Tuning a minibinder against CcmA

An exposed protein strand poses a double chemical problem: its backbone needs hydrogen-bond partners, while its greasy side chains need cover from water. This site on CcmA, a cell shape determination protein from Betaproteobacteria, presents both, with valines and a phenylalanine set among polar and charged residues. Everything said here about structure and binding comes from computed models, and nothing is measured.

Target sequence: MSNQSDSLESVVIGDGVVVKGTFTVPSKAIINGVIEGDLTAEEVLIGPTGKITGRVSAKVIDVRGQLHNTIISEKSLIVRSTGKIAGKVQYSEIEIEKGGEIEGTLSQDANGPVIQVGGNAAA

Starting binder, an 89-residue minibinder: GYEAVEAIYQEIVEELKKIPGAKAEFEFEIEETGDTVKIRARLFFEVNGNSLEFDLNKEPEGNEDAEERLEETLNSLRLLARFFLRANQ

Predicted starting complex, target first:
Amino acid sequence: MSNQSDSLESVVIGDGVVVKGTFTVPSKAIINGVIEGDLTAEEVLIGPTGKITGRVSAKVIDVRGQLHNTIISEKSLIVRSTGKIAGKVQYSEIEIEKGGEIEGTLSQDANGPVIQVGGNAAA
Amino acid sequence: GYEAVEAIYQEIVEELKKIPGAKAEFEFEIEETGDTVKIRARLFFEVNGNSLEFDLNKEPEGNEDAEERLEETLNSLRLLARFFLRANQ
């Protein structure tokens, strides 16, 4: 696995950082700070200190921090024990660890059957 | 301390200054008060009516891990700014 490929297409927003705007990250975004606005990526990981307010859209969303407003995962949404979601959540497959919290509305992807994510995703 | 962090920030400033027609505000400050060190790295950048705001406020722990993490954060800002420019040019 090449770290150079990931480092050129991925970002890490550190603790103590606030970013505002609309962003598309080609591969992975690791959020340990605050984002206000919209974030699209292949994979988003919100760390325990991370918070996103706005719209998060990705194939895989791994939540250990806070997500507010609109969350759209095309394949997998994983809410870890420290993760907290408040808002409208659209997903295909969802995993909630003991202690994880979701407040608001949940809608499974109405476009059809569970794709490979549910069958091969770690549970 | 934190010379590497400031150097990365200045490199980002140099890259963004090359963008014609953009409006930008750049601010990097290290403030020492008693035993406390505070670092602020701020960027506002606007091109073609779209804006990116970044604001880092940190009181680092004064160790190599803290400096390295700040360096990683600023390198990620560089990439985020490049993605932003591609989407807005």
């Amino acid at each position: 696995m090449s770290n150079q490929s990931d480092s050129l297409e991925s970002v890490v927003i550190g603790d103590g950082v606030v970013v505002k705007g609309t962003f598309t990250v080609p591969s992975k975004a690791i959020i340990n700070g605050v984002i206000e606005g919209d974030l699209t990526a292949e994979e988003v990981l919100i760390g325990p200190t991370g918070k996103i307010t706005g719209r998060v859209s990705a194939k895989v969303i791994d939540v250990r921090g806070q997500l507010h407003n609109t969350i759209i995962s095309e394949k997998s949404l994983i809410v870890r024990s420290t993760g907290k979601i408040a808002g409208k959540v659209q997903y295909s497959e969802i995993e909630i660890e003991k202690g994880g919290e979701i407040e608001g509305t949940l809608s499974q992807d109405a476009n059809g059957p569970v794709i490979q994510v549910g069958g091969n995703a770690a549970a | 301390g934190y010379e590497a962090v400031e150097a990365i920030y200045q490199e980002i400033v140099e890259e963004l200054k090359k963008i014609p027609g953009a409006k930008a505000e750049f601010e990097f400050e290290i403030e020492e008060t008693g035993d406390t060190v505070k670092i602020r790295a701020r960027l506002f950048f606007e091109v073609n009516g779209n804006s990116l705001e970044f604001d880092l406020n940190k009181e680092p722990e004064g160790n190599e891990d803290a400096e390295e993490r700040l360096e990683e954060t600023l390198n990620s800002l560089r990439l985020l700014a490049r993605f932003f420019l591609r989407a807005n040019q």

At the outset, the binder's third strand runs antiparallel to a target strand, with Glu53, Asp55 and Asn57 pairing their backbones with the target's Lys20, Val18 and Gly16. The binder's second helix lies against the target's Leu8 to Val12 stretch and its Phe23, Val25 and Pro26. Each variant makes one change to the parent, the best design so far, and is compared with it.

Variant 1. What Asp55Glu does, basically, is leave predicted binding about as it is. Binder position 55, on the third strand, hydrogen-bonds to the target's Val18 through its backbone, and lengthening the acidic side chain preserves that bond. The binder's Leu80 picks up contact with the target's Val11, to no clear benefit. The parent stays.

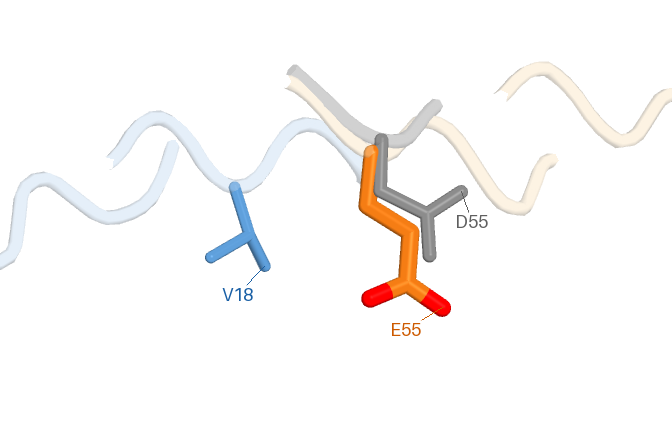
Asp55Glu beside the target's Val18, with the old side chain gray, the new one orange and target residues blue. Throughout, dashed lines are the polar contacts of just the one model drawn; the text follows the consensus of the predictions, so the two can differ.

Variant 2. The predicted effect of Leu52Ala is that binding gets weaker. On the binder's third strand, Leu52 rests against the target's Phe23, whereas alanine only grazes Val18 and Val19. The strand also slips by two residues, so that the binder's Ser51 and Glu53 now pair with the target's Lys20 and Val18. A methyl group is probably too small to cover the aromatic ring, and Leu52 is kept.

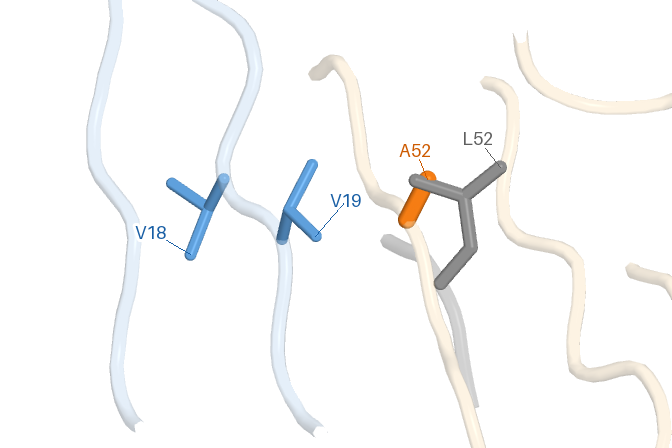
Leu52Ala with the target's Val18 and Val19, the old binder laid onto the new pose.

Variant 3. If Glu31Ile is engineered into this binder, the target is predicted to find it an essentially unchanged partner. Position 31 lies on the binder's first strand, where neither glutamate nor isoleucine makes steady contact with the target. Even a switch from charged to greasy seems to matter little away from the interface. The change is not adopted.

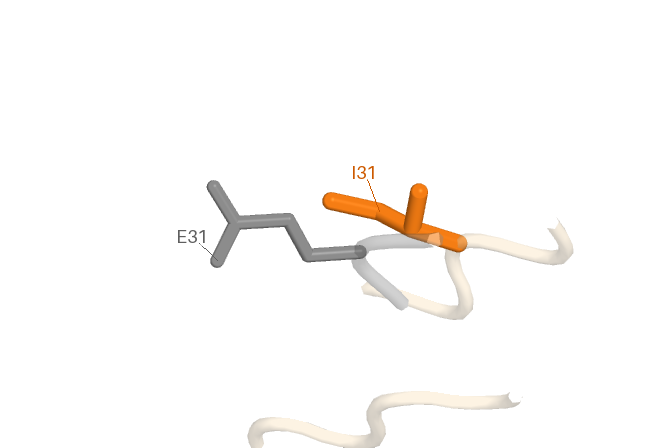
Glu31Ile, with no target residue close enough to be drawn.

Variant 4. The thing to know about Glu53Val is that it greatly weakens the modelled interaction. The binder's Glu53 pairs its backbone with the target's Lys20 and lies against that lysine's side chain. Valine pairs with Val18 instead as the strand slips, and the binder's Leu52 and Leu56 come off the target's Phe23 and Val17. Although valine generally suits strands, it lacks the negative charge that plausibly complements Lys20. The parent stands.

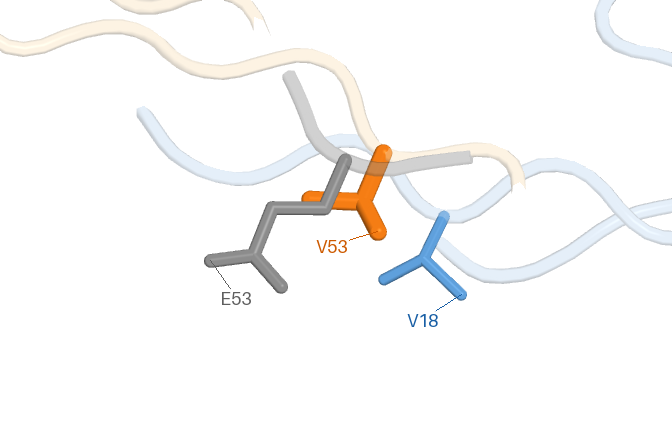
Glu53Val with the target's Val18, the old binder laid onto the new pose.

Variant 5. For binding to the target, Ala87Gln is predicted to be beneficial. Near the end of the binder's second helix, alanine makes no steady contact with the target. Glutamine is longer and carries an amide, which hydrogen-bonds to the backbone of the target's Thr24. The gain probably comes from satisfying a polar group that alanine cannot reach. This variant becomes the parent.

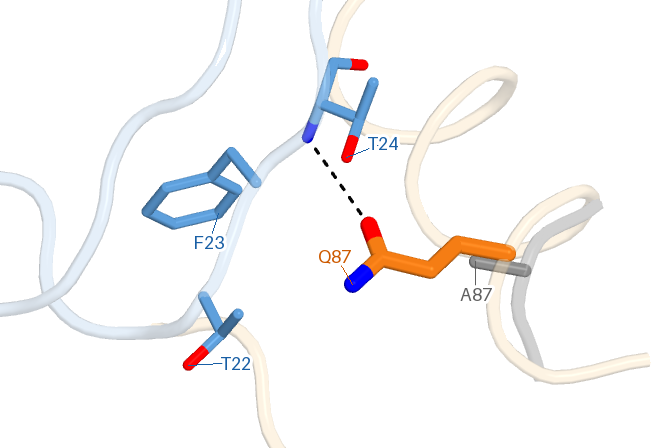
Ala87Gln with the target's Thr22, Phe23 and Thr24.

Variant 6. If the binder is given Phe83Met, it is expected to bind the target far worse. From the second helix, Phe83 nestles against the target's Glu9, Val11, Val25 and Pro26. Methionine touches the same residues, though the binder's Leu79 loses the target's Leu8. The contacts alone hardly explain so large a drop; a broad, rigid ring may fill this spot better than a slender, flexible chain. Phe83 stays.

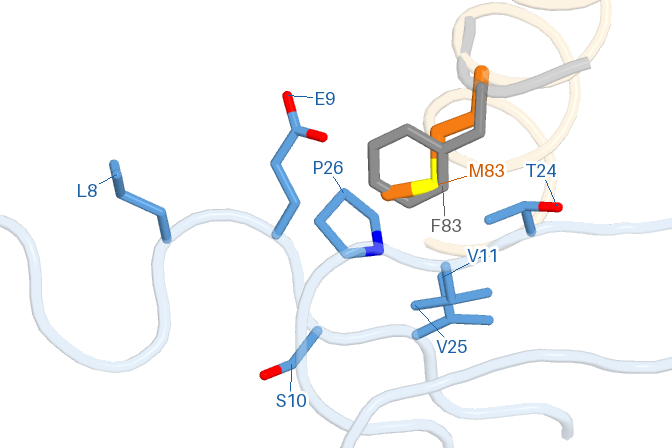
Phe83Met with the target's Leu8 to Val11 and Thr24 to Pro26.

Variant 7. What Leu52Asp does, basically, is sharply reduce predicted binding. The leucine that covers the target's Phe23 gives way to a short, charged side chain, and the model no longer settles on a reliable binding arrangement. There are thus no new contacts to interpret, but pulling a carboxylate out of water onto a hydrophobic surface is generally costly. The change is dropped.

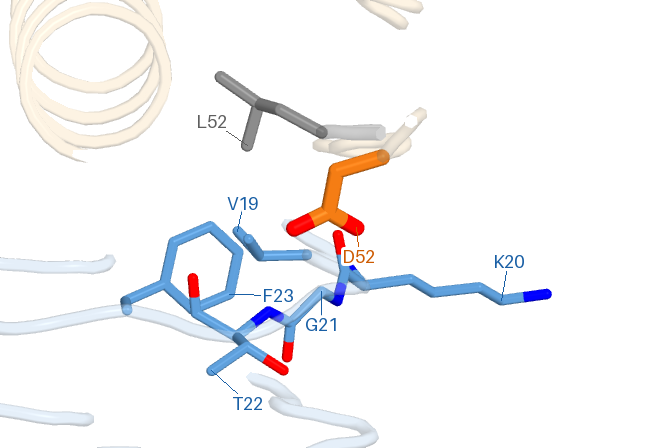
Leu52Asp with the target's Val19 to Phe23, the variant laid onto the earlier design's pose.

Variant 8. The predicted effect of Leu79Glu is that binding gets weaker. Leu79, on the binder's second helix, sits against the target's Leu8, while glutamate merely brushes Val11. Losing a leucine-to-leucine contact is the simplest explanation, and an acid may also be unwelcome near the target's Glu9. The parent keeps its leucine.

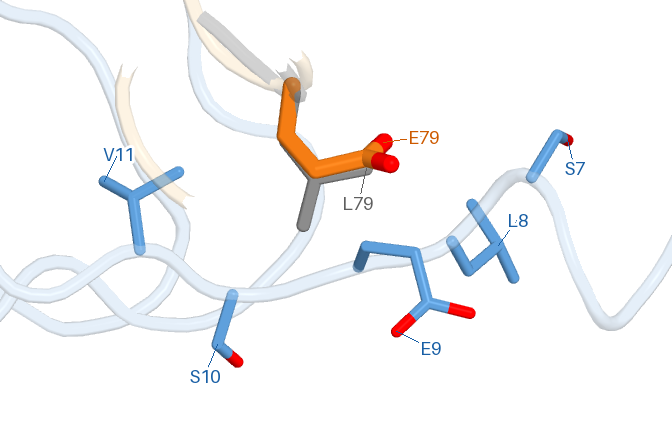
Leu79Glu with the target's Ser7 to Val11.

Variant 9. With Phe84Trp engineered into the binder, the target is expected to find it a tighter partner. On the second helix, Phe84 only skims the target's Thr22, but tryptophan's larger ring system settles against Phe23. Neighbors adjust too: the binder's Phe54 moves from the target's Val17 to Val19, Leu77 takes up Val17, and Gln87 adds a hydrogen bond to the Thr24 side chain. Both the aromatic contact and these adjustments may contribute. The new parent carries Phe84Trp + Ala87Gln.

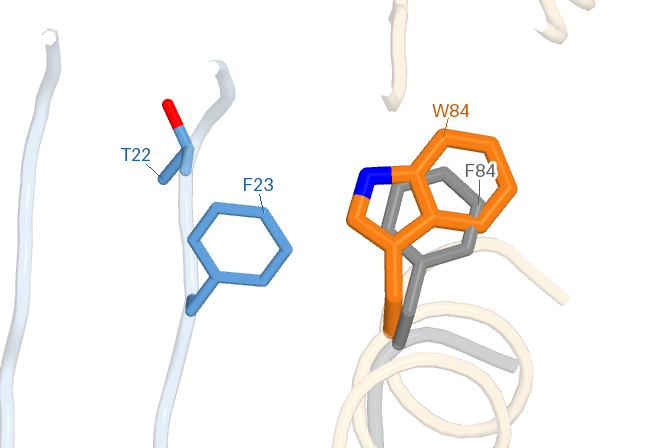
Phe84Trp with the target's Thr22 and Phe23.

Variant 10. The thing to know about Asp55Ile is that it leaves the predicted interaction more or less alone. The backbone hydrogen bond from binder position 55 to the target's Val18 survives, as it does with glutamate. Since acidic and hydrophobic residues perform alike, this position appears to work mainly through its backbone. Asp55 remains.

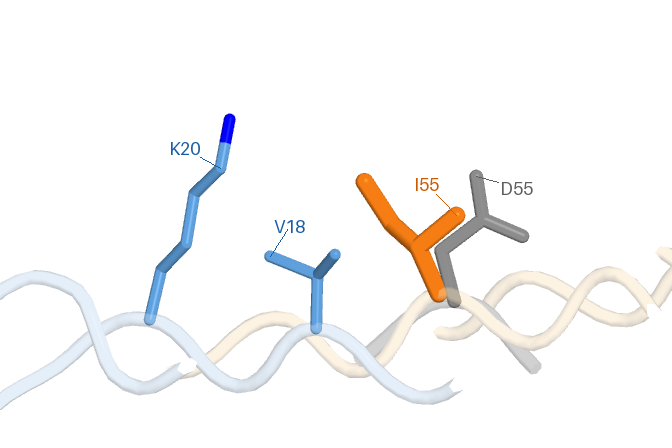
Asp55Ile with the target's Val18 and Lys20.

Variant 11. For binding to the target, Leu80Phe is predicted to be very harmful. In the parent, Leu80 reaches from the second helix to the target's Val19 and Phe23. Phenylalanine keeps these and also touches Val11 and Ile13, while the binder's Gln87 loses its bond to the target's Thr24 backbone. Touching more residues need not mean fitting better: the ring may crowd a space that suits leucine. The parent is unchanged.

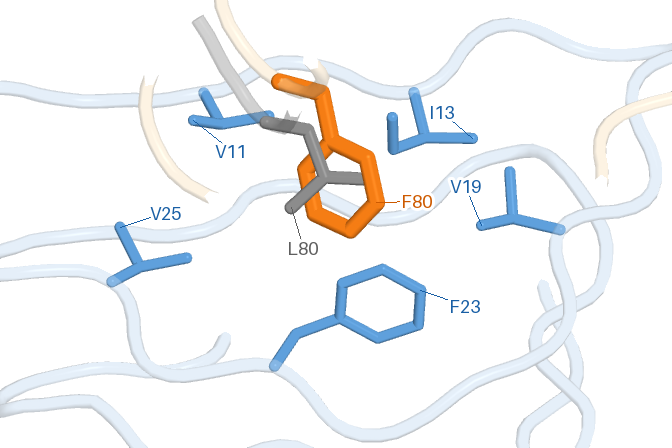
Leu80Phe with the target's Val11, Ile13, Val19, Phe23 and Val25.

Variant 12. If the binder is given Leu80Met, it is expected to bind the target worse. Methionine keeps the target's Phe23 and reaches Val11 and Ile13, but lets go of Val19. A new contact between the binder's Glu72 and the target's Val12 does not compensate. Both replacements at position 80 are hydrophobic, so leucine's compact, branched shape seems to be what counts, and it is retained.

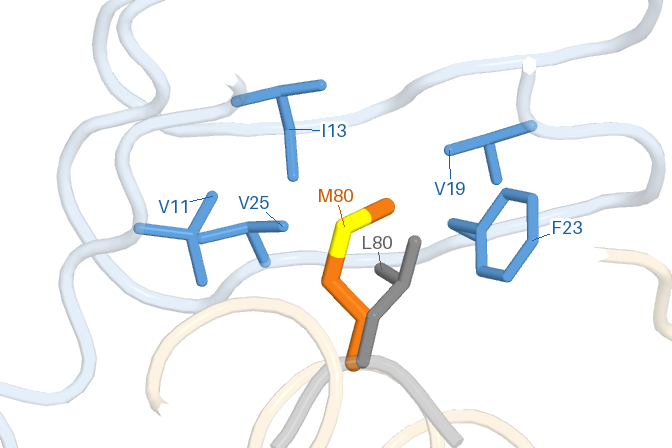
Leu80Met with the target's Val11, Ile13, Val19, Phe23 and Val25.

Variant 13. What Arg86Val does, basically, is reduce expected binding. Arg86, late in the binder's second helix, has only a glancing contact with the target's Pro26, and valine has no steady contact at all. So small a difference does not explain the result well. Valine's poor fit to helices or the loss of positive charge could be involved. Arg86 is kept.

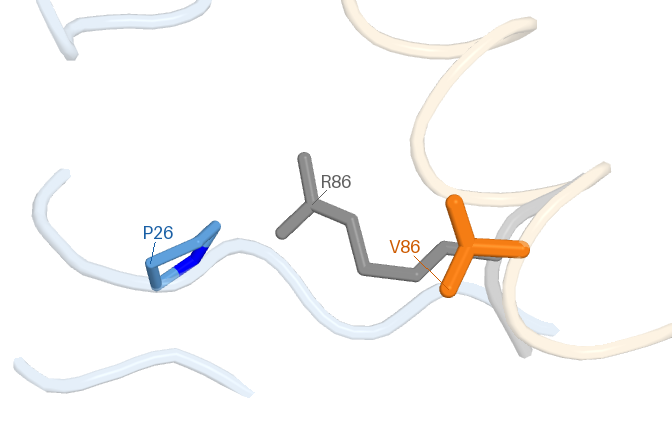
Arg86Val with the target's Pro26.

Variant 14. The computed effect of Leu56Glu is that binding gets much weaker. Leu56, on the binder's third strand, lies against the target's Val17, whereas glutamate finds no steady partner. The strand slips by two residues, parting the binder's Leu52 from the target's Phe23 and Glu53 from Lys20. A charged group presumably cannot supply the hydrophobic cover that Val17 needs. The change is discarded.

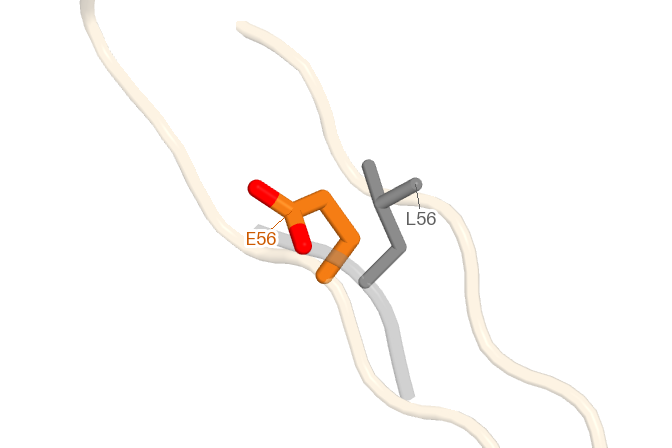
Leu56Glu, the old binder laid onto the new pose, with no target residue close enough to be drawn.

Variant 15. If Leu77Arg is engineered into this binder, the target is predicted to find it much the same partner. From the second helix, arginine keeps leucine's contact with the target's Val17 and adds a hydrogen bond to the Asp15 backbone. The strand slips here too, taking the binder's Leu52 off the target's Phe23 and Glu53 off Lys20. Gains and losses may cancel, and slippage evidently does not always carry a net penalty. The parent stays.

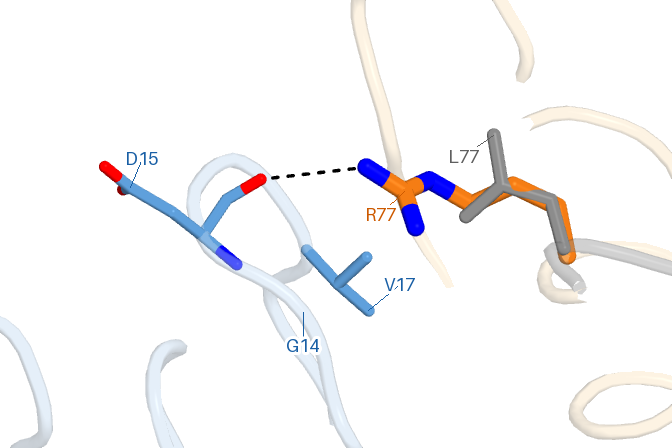
Leu77Arg with the target's Gly14, Asp15 and Val17, the old binder laid onto the new pose.

Variant 16. The thing to know about Glu53Arg is that it severely weakens the computed interaction. Arginine at this binder strand position keeps both the backbone pairing and the side-chain contact with the target's Lys20. The charge is reversed, however, so repulsion between positive neighbors is a reasonable inference, though the contacts themselves reveal no cause. Glu53 is retained.

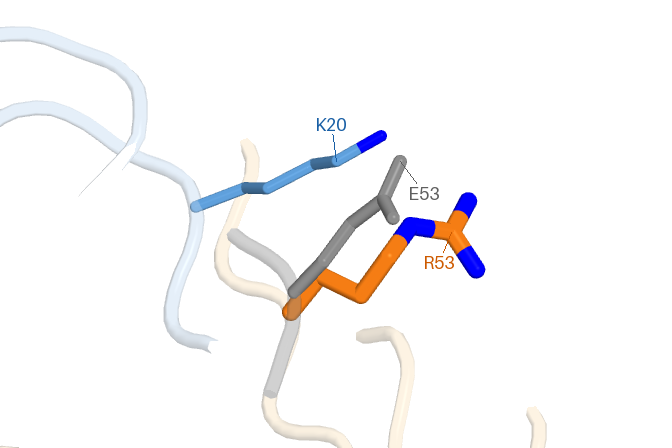
Glu53Arg with the target's Lys20.

Variant 17. For binding to the target, Leu52Phe is predicted to be largely inconsequential. Like leucine, phenylalanine covers the target's Phe23. Elsewhere, the binder's Glu72 and Leu79 gain contact with the target's Val12 and Glu9, while Glu53 no longer rests against Lys20 and Phe83 loses Glu9. Position 52 seems to have room for a ring without profiting from it. The parent stands.

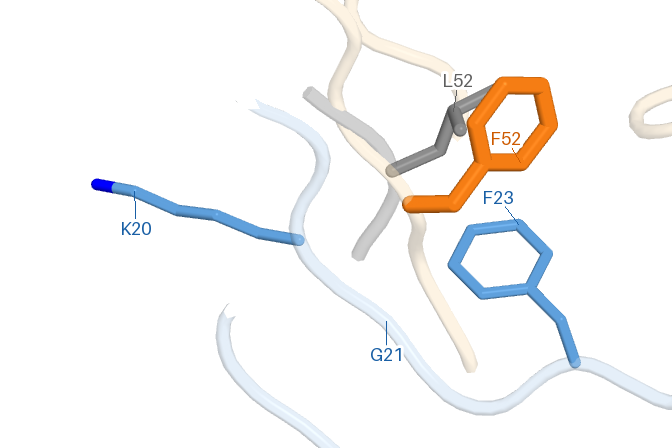
Leu52Phe with the target's Lys20, Gly21 and Phe23.

Variant 18. If the binder is given Leu52Ile, it is expected to bind the target about as before. Isoleucine holds the target's Phe23 and adds Val19, while the binder's Gln87 loses its bond to the target's Thr24 backbone. Set beside alanine, aspartate and phenylalanine, this suggests that position 52 needs hydrophobic bulk but is forgiving about shape. Leu52 remains.

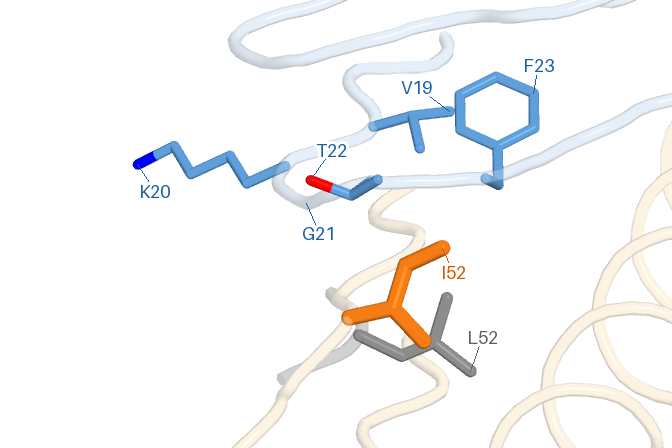
Leu52Ile with the target's Val19 to Phe23.

Variant 19. What Glu53Trp does, basically, is cut predicted binding sharply. Tryptophan preserves the binder strand's backbone pairing with the target's Lys20, lies against that lysine and extends to Val18. The added contact does not help. Valine, arginine and tryptophan differ widely, yet all remove a negative charge near Lys20, which is the most economical explanation for their shared result. The parent is kept.

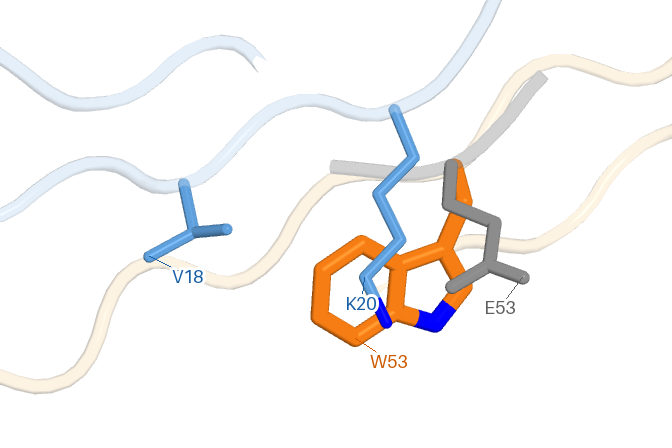
Glu53Trp with the target's Val18 and Lys20.

The best design overall is the starting binder with Phe84Trp + Ala87Gln. It is predicted to bind far better than the start, and its interface is modelled with confidence.

Final binder: GYEAVEAIYQEIVEELKKIPGAKAEFEFEIEETGDTVKIRARLFFEVNGNSLEFDLNKEPEGNEDAEERLEETLNSLRLLARFWLRQNQ

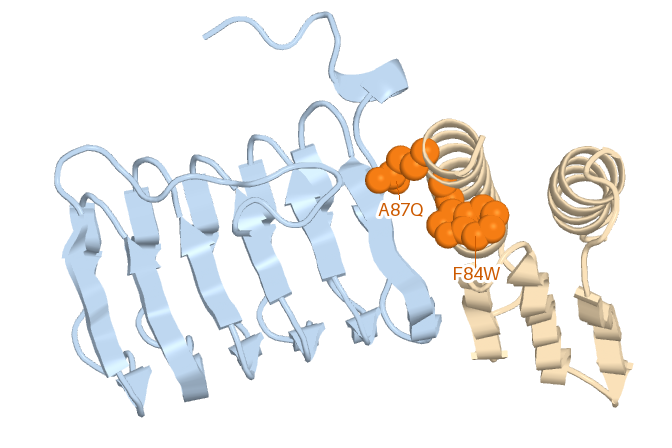
The whole final complex, with the target pale blue, the binder pale orange and the side chains that differ from the start as orange spheres.

For this target, the predictions favor a binder strand that pairs with the backbone of the target's Gly16, Val18 and Lys20. On that strand they favor a sizable hydrophobic residue at 52 against the target's Phe23, leucine at 56 against Val17, and glutamate at 53 beside Lys20. The side chain at 55 appears to matter little.

On the binder's helix, they favor leucine at 79 by the target's Leu8 and Val11, leucine at 80 against Val19 and Phe23, and phenylalanine at 83 against Val11, Val25 and Pro26. Tryptophan at 84 extends the cover of Phe23, and glutamine at 87 supplies hydrogen bonds to Thr24. Position 77 tolerates arginine, and arginine is preferred to valine at 86 for reasons that remain unclear.

The predictions argue against acids at binder positions 52, 56 and 79, against shrinking 52, against giving up the acid at 53, and against assuming that any hydrophobic residue will serve at 80 or 83. Matching shape and charge appears to count for more than simply touching more of the target.